Redesigning a minibinder against a bacterial acyl-CoA thioesterase

A tyrosine on a strand of the target, a bacterial acyl-CoA thioesterase, offers a binder an aromatic ring, a hydroxyl and backbone hydrogen bonds all in one place. Every structure and outcome here is computed, and none is measured.

Target sequence: MKTFQNVATFRVRYADTDRMGFLYNGNYLTLFEIGRTELMRTHDMNYRKMEDEGFMLPLTQAYAKYNHPAYYDDVLEIQAALEYTGGALLRFNYNILKDNTIITNGFTEHIFMNSKSRKPMKPPKFFLDIINENN

Starting binder: DEELREWAREIIAEVEEVLARDGEAFIESFVPVLQKIQSFLIRVGRRDNGIHIRAPNEDTIPESKAYLREQLDALRAWLAE

Predicted structure:
């Protein structure tokens, strides 16, 4: 069974930190987005391809657990893994690491939706072909 | 400490502005602002170490606003101490 995952790196910049010098906690969803976007690109499922076929992939829910802070100039590893079990829902699971320690983990859930009608629908054929290719 | 309180006041103002929005403007603004206030509450010990966000839709805006007001009330209570 093919596993769909990706690892990206991110260096914390001054603009990413809050007034107290911590990586702003709101940016963790942005880091999740970086991870899933790269995952999708690496496996030929990128958002541009979705948009070209008339699909949207809006967020339905998100979860993040903040175990340890991150600071300016930290280098973080963003691990993302795709989870698809059928239907219109798509889930991504994440770990963010600093020095091999998980500092944040979580997930996002998304729904395949027609861009014009704004109604849920099954994933595009190219996505299903990729998911099923090595099964 | 006083810098944290100024930061809290800025978050309160941002949350209040989002609560005044309607329709798509509210929907688009909800997740970022909720994450911001929840993250602050975690940092000051008023919320468990995680966030769980459900994105609003046209039918769930009132529920989402009510939840956001709960977070706002918690932050105001912290600030009053």
């Amino acid at each position: 069974m093919k596993t769909f995952q990706n690892v990206a790196t991110f260096r914390v910049r001054y603009a990413d930190t809050d007034r107290m010098g911590f990586l702003y906690n709101g940016n963790y969803l942005t880091l999740f987005e970086i991870g899933r976007t790269e995952l999708m690109r690496t496996h030929d499922m990128n958002y541009r391809k979705m948009e070209d076929e008339g699909f949207m992939l809006p967020l339905t829910q998100a979860y993040a657990k903040y175990n340890h802070p991150a600071y300016y100039d930290d280098v973080l590893e963003i691990q993302a893994a795709l989870e698809y079990t059928g239907g219109a829902l798509l889930r991504f699971n994440y770990n963010i690491l600093k020095d091999n320690t998980i500092i944040t983990n979580g997930f996002t859930e998304h729904i395949f939706m027609n861009s014009k009608s704004r109604k849920p629908m099954k994933p595009p054929k190219f996505f299903l072909d990729i998911i099923n290719e090595n099964n | 400490d006083e810098e944290l309180r100024e930061w809290a006041r800025e978050i309160i103002a941002e949350v209040e502005e989002v609560l005044a929005r309607d329709g798509e403007a509210f929907i688009e603004s909800f997740v970022p602002v909720l994450q911001k206030i929840q993250s602050f509450l975690i940092r000051v010990g008023r919320r468990d170490n995680g966030i769980h966000i459900r994105a609003p839709n046209e039918d769930t805006i009132p529920e989402s606003k009510a939840y956001l007001r709960e977070q706002l009330d918690a932050l105001r209570a912290w600030l009053a101490e």

That tyrosine is Y66. The 81-residue binder pairs its strand with the target's T60 to Y66, lays its second helix against target N25 and L29, and brings its first helix to the target loop around R19. Substitutions are always in the binder, and each variant is compared with the working design, initially the starting binder.

Binder E3 grazes target R19, and binder I53 pairs backbones with target A62. Is E3P+I53Q an improvement? No, it is a predicted step backward. The variant settles into no reliable position, so contacts cannot explain the result. Proline may disturb the first helix, or the strand may need a nonpolar residue at 53.

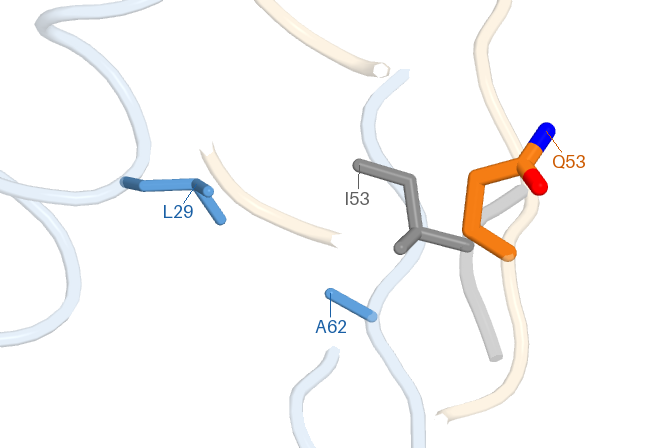
I53Q beside target L29 and A62, with the old side chain gray, the new one orange and target residues blue. The close-ups each come from a single predicted structure, whose polar contacts are dashed; only those that persist from model to model count as bonds in the text.

Binder R43 forms a salt bridge with target D18 and rests against M20 and F22, while binder G50 only brushes target A64 and K65. Should R43K+G50H be avoided? No, it boosts predicted binding and becomes the working design. Lysine keeps the D18 and M20 contacts, and histidine lies against target Y63 and K65. Covering more of the strand may help, though neither substitution is tested alone.

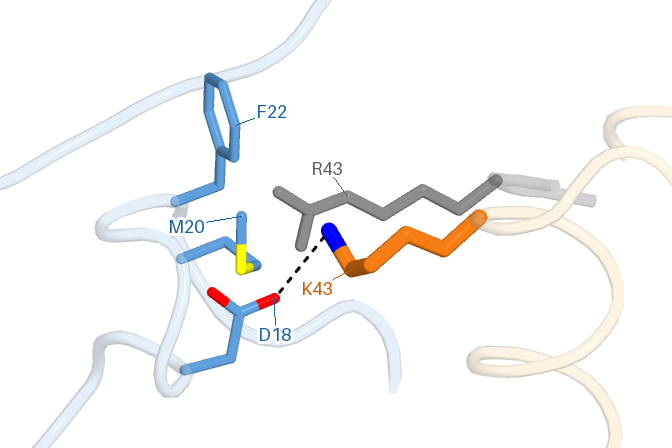
R43K with target D18, M20 and F22.

Binder N49 hydrogen-bonds to the backbone of target Y66, and binder H52 bonds to target Q61 and touches Y63. Is N49Y+H52I worse at binding? Yes, the prediction is worse. Isoleucine keeps Y63 but cannot bond to Q61, the new tyrosine loses the Y66 bonds, and binder I51 leaves target A64. The strand pairing probably loosens.

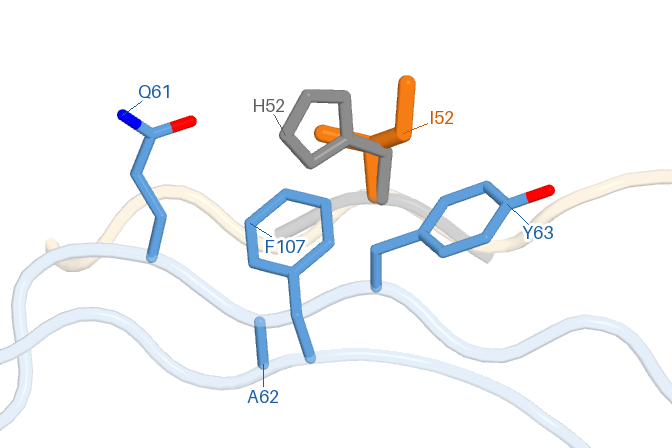
H52I with target Q61, A62, Y63 and F107.

Binder E10 makes a salt bridge with target R19, and binder N49 holds the backbone of target Y66. What happens to binding with E10L+N49K? It is predicted to stay about the same, and the working design stands. Leucine gives up the bridge, while lysine keeps the backbone pairing and leans on Y66. The bridge may be dispensable, unless the lysine offsets its loss.

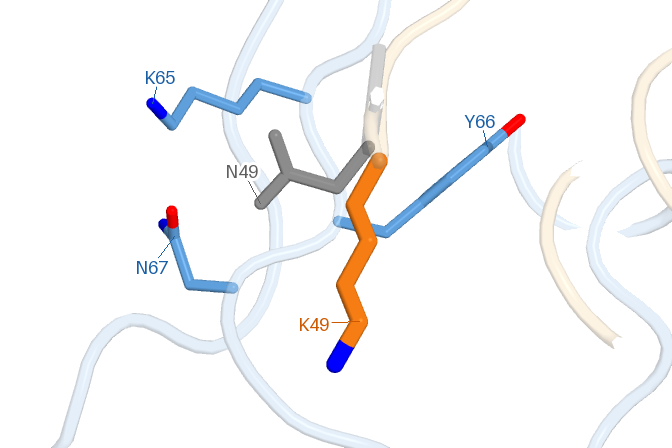
N49K with target K65, Y66 and N67.

Binder Q35 bonds to the backbone of target G26 and touches L29; binder I51 sits against target A64 and Y66. Is the binder worse after Q35R+I51F? Yes, it is expected to bind worse. Arginine adds a hydrogen bond to target T30 and phenylalanine reaches target L29, so the contacts do not explain the decline. Two larger side chains may crowd this patch.

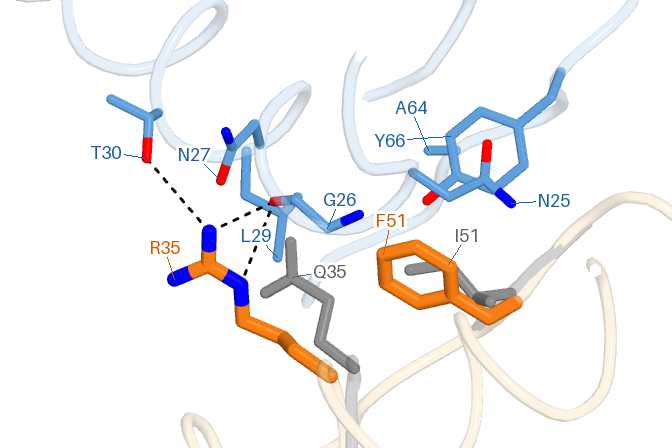
Q35R+I51F with target residues including G26, L29, T30, A64 and Y66.

Binder S39 touches target N25, and binder Y67, in the third helix, has no lasting contact. Does S39N+Y67E increase binding, decrease it or leave it unchanged? Predicted binding increases, and both substitutions are carried forward. Asparagine keeps N25 and also touches and hydrogen-bonds to target Y66, although binder W7 slips off target D18 and Y24. With E67 making no steady contact, the amide's longer reach is the likelier cause.

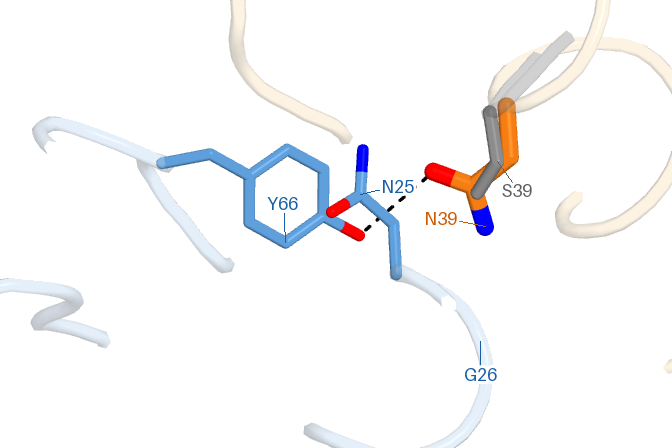
S39N with target N25, G26 and Y66.

Binder I42 rests on target Y66, and binder K43 pairs with target D18. Is I42E+K43M an improvement? No, it is a large predicted step backward. Glutamate trades Y66 for a hydrogen bond to target N25, and methionine loses the salt bridge. Either the lost nonpolar contact or the lost charge pair could be responsible.

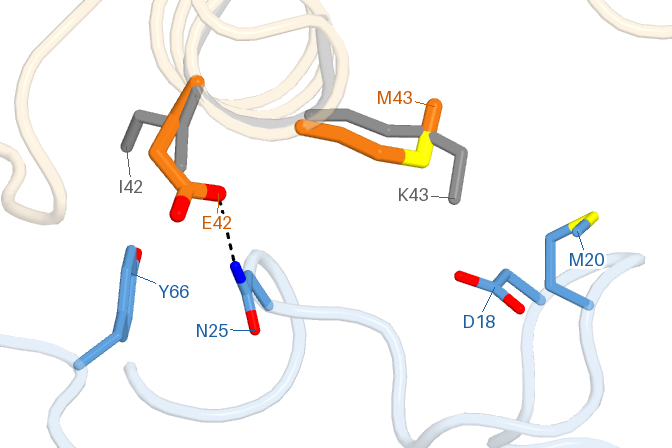
I42E+K43M with target D18, M20, N25 and Y66.

Binder V31 skims target L59, while binder I42 covers target Y66. Should V31L+I42S be avoided? Yes, predicted binding drops sharply. Leucine skims L59 much as valine does, but serine turns to target N25, and binder N39 and I51 lose some contact too. Since K43 remains this time, the result suggests that a polar bond is a poor replacement for isoleucine against the ring.

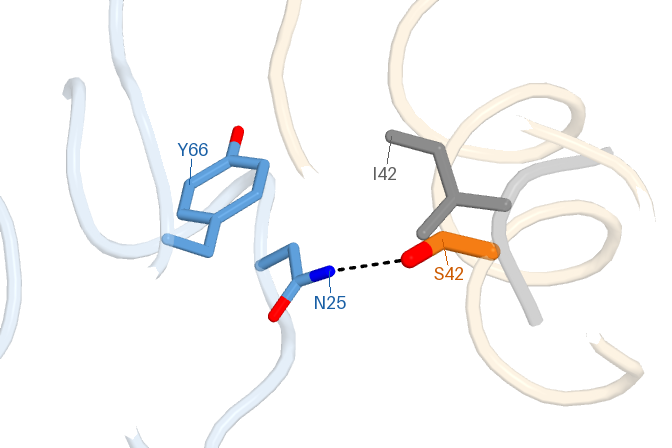
I42S with target N25 and Y66.

Binder I51 now nestles among target L29, A64 and Y66, and binder R54 touches and hydrogen-bonds to target Q61. Is I51F+R54K worse at binding? Yes, far worse in the prediction. Phenylalanine adds target A62, but lysine nearly lets go of Q61 and binder N39 no longer presses on Y66. The ring may be too bulky here, and the lost Q61 bond may add to the cost.

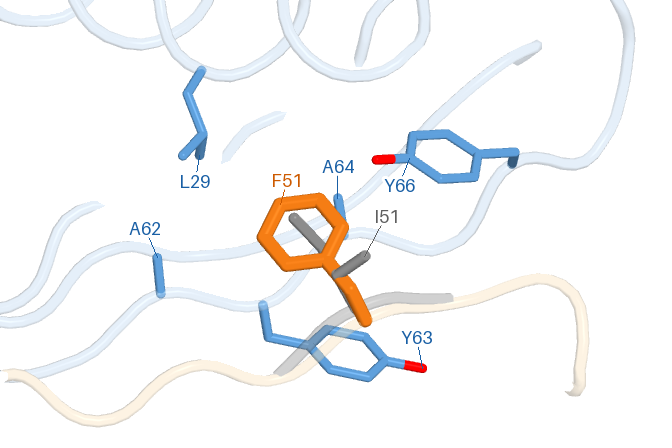
I51F with target L29, A62, Y63, A64 and Y66.

Binder N39 spans target N25 and Y66, and binder N49 pairs backbones with Y66. What happens to binding with N39S+N49G? It is predicted to go down. Glycine preserves the pairing, while serine abandons Y66, touching target Y24 and N25 and bonding to the backbone of G26. This fits a useful role for asparagine at 39, though glycine's flexibility could also matter.

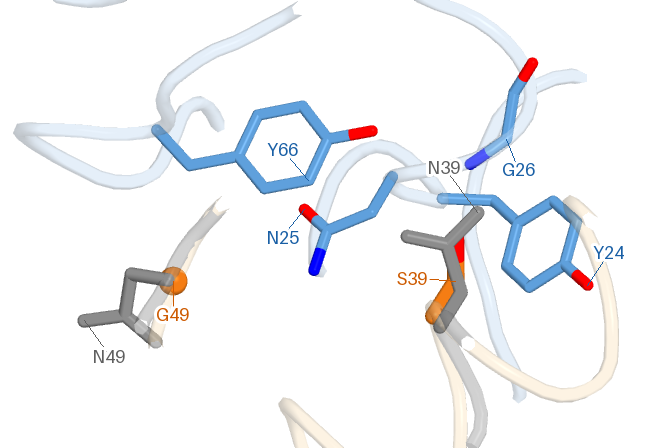
N39S+N49G with target Y24, N25, G26 and Y66.

Binder E3 makes only glancing contact with target R19, and binder L68 has no steady partner. Is the binder worse after E3I+L68M? No, it is expected to bind better, and this becomes the working design. Isoleucine settles against R19, perhaps along its nonpolar stem, while M68 still has no partner. Binder W7 regains target D18 and Y24, and binder E24 forms a salt bridge with target R118, so the gain may reflect better overall seating.

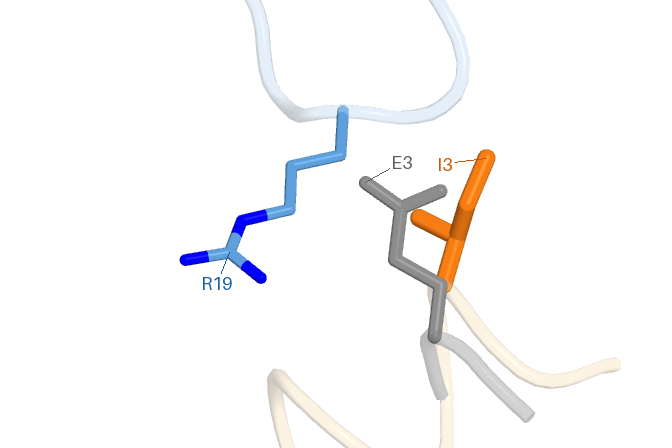
E3I with target R19.

Binder E10 pairs with target R19, and binder I53 bonds to the backbone of target A62. Does E10N+I53H increase binding, decrease it or leave it unchanged? Predicted binding decreases greatly. Asparagine loses the bridge, and although histidine keeps the backbone bond and touches A62, binder W7, V31 and Q35 each lose a contact. Because the earlier E10L variant tolerates losing that bridge, suspicion falls on the polar ring at 53.

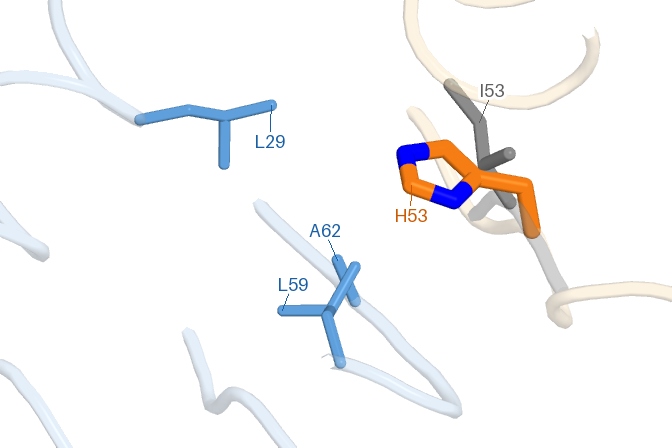
I53H with target L29, L59 and A62.

Binder E24 bridges to target R118, and binder I42 lies on target Y66. Is E24M+I42A an improvement? No, the prediction is a step backward. Neither new residue keeps a steady contact. Methionine has no charge to offer R118, and alanine is probably too short to reach Y66; their shares of the loss cannot be separated.

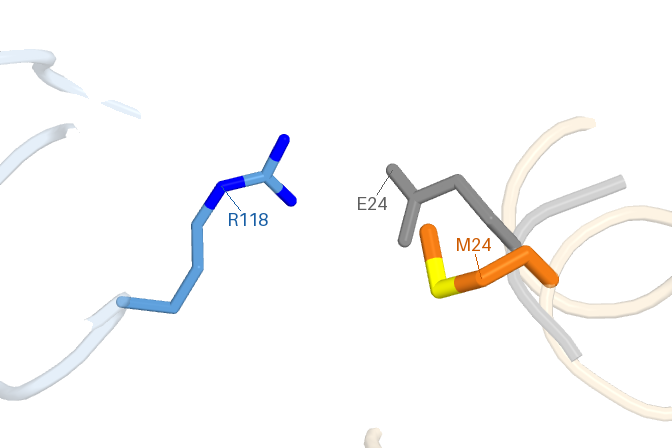
E24M with target R118.

Binder E24 supplies the charge opposite target R118, while binder R54 bonds to target Q61. Should E24F+R54Y be avoided? Yes, modelled binding falls steeply. Phenylalanine finds no partner, tyrosine touches Q61 without bonding to it, and binder Q35 loses its bond to target Y24. Aromatic bulk appears unable to replace these polar links.

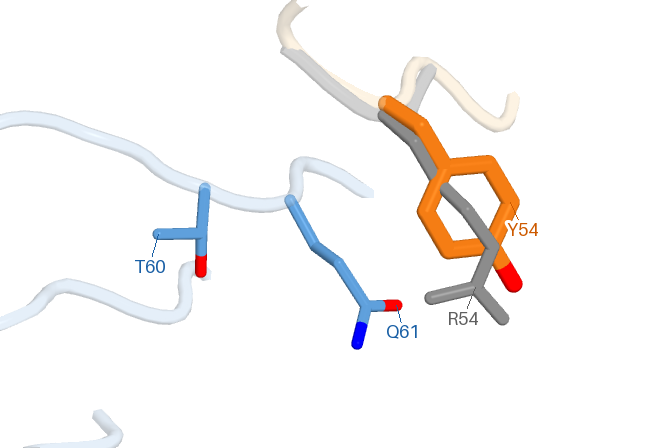
R54Y with target T60 and Q61.

Binder Q35 now hydrogen-bonds to target Y24 and touches L29, whereas binder I37 has no regular contact. Is Q35V+I37L worse at binding? No, the predictions are comparable, and the working design is kept. Valine retains L29 and leucine stays off the target. The Y24 bond goes, as do the links from binder V31 to target L59 and the bond from binder R54 to target Q61, so none seems essential by itself.

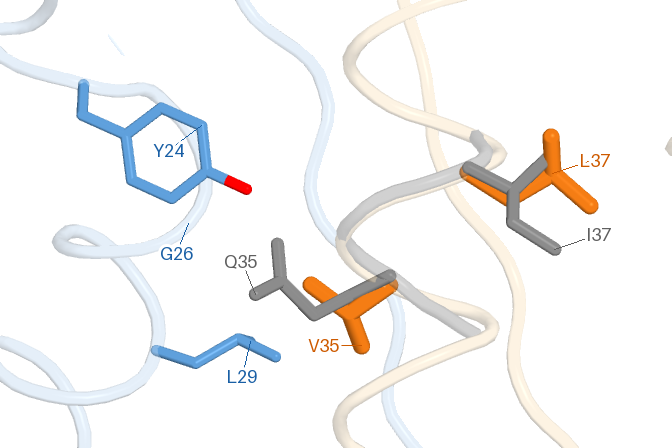
Q35V+I37L with target Y24, G26 and L29.

Binder A55 touches target T60 and pairs with its backbone, while binder Q35 meets target Y24 and L29. What happens to binding with Q35V+A55V? It is predicted to go down. V35 again keeps only L29. V55 holds T60 and reaches target L59, but binder V31 loses L59 and binder W7 loses target Y24. Since Q35V is tolerated alongside I37L, crowding at 55 is the likelier explanation.

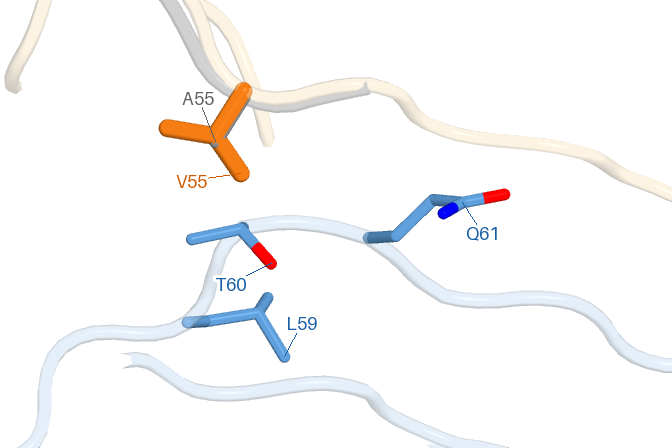
A55V with target L59, T60 and Q61.

Binder V44 has no stable target contact, and binder A55 sits against target T60. Is the binder worse after V44T+A55V? Yes, it is expected to bind much worse. V55 again reaches target L59 as binder V31 loses it, and binder Q35 and N39 also shed contacts. The repeat supports crowding at 55. T44 stays off the target but might weaken its own helix.

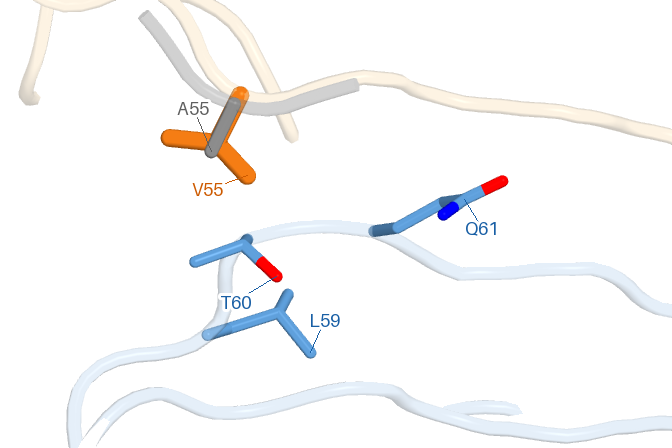
A55V with target L59, T60 and Q61.

Binder N39 touches target N25 and bonds to Y66, and binder I51 fills the space by target L29, A64 and Y66. Does N39A+I51A increase binding, decrease it or leave it unchanged? Predicted binding decreases markedly. A39 keeps only N25, and A51 only its backbone bond to A64. Backbone pairing apparently cannot make up for stripping two side chains from around Y66.

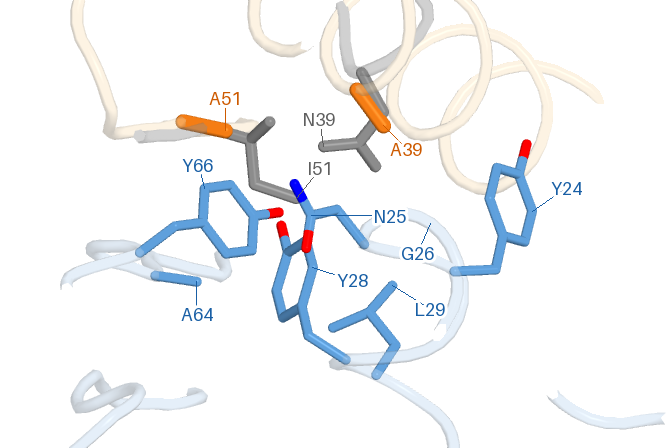
N39A+I51A with target residues including N25, L29, A64 and Y66.

Binder V31 rests on target L59, and binder N39 links target N25 and Y66. Is V31R+N39V an improvement? No, it is a long step backward in the prediction. Arginine hardly meets L59, valine touches target Y24 and N25 but not Y66, and binder E24 loses its bridge to target R118. A charge beside leucine and the missing amide are both plausible causes.

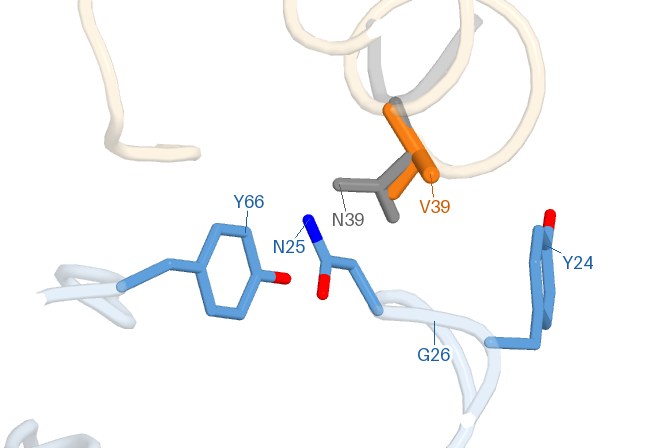
N39V with target Y24, N25, G26 and Y66.

The best design overall carries R43K+G50H, S39N+Y67E and E3I+L68M. It is predicted to bind far better than the starting binder, with a confidently modelled interface.

Final binder: DEILREWAREIIAEVEEVLARDGEAFIESFVPVLQKIQNFLIKVGRRDNHIHIRAPNEDTIPESKAEMREQLDALRAWLAE

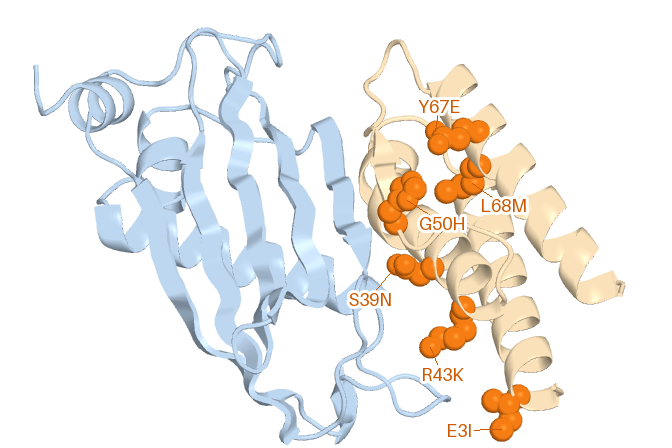
The final complex, with the target pale blue, the binder pale orange and side chains that differ from the start as orange spheres.

The predictions favor a binder that pairs its backbone with target T60, A62, A64 and Y66 and surrounds Y66 with well-fitted side chains: isoleucine at binder 42 and 51, and a hydrogen-bonding asparagine at 39. Along the binder's strand and the loop after it, they favor histidine at 50 and 52 over target Y63, isoleucine at 53, arginine at 54 toward target Q61, and a small alanine at 55.

Farther out, the favored design sets binder K43 against target D18, binder E24 against target R118, and nonpolar binder I3 and V31 against target R19 and L59. Binder positions 10, 35 and 49 accept some changes. Because substitutions come in pairs, each preference is an inference, but the predictions argue against polar or short residues at 42, phenylalanine or alanine at 51, polar residues at 53, valine at 55, and replacements at 39 that lose touch with target Y66.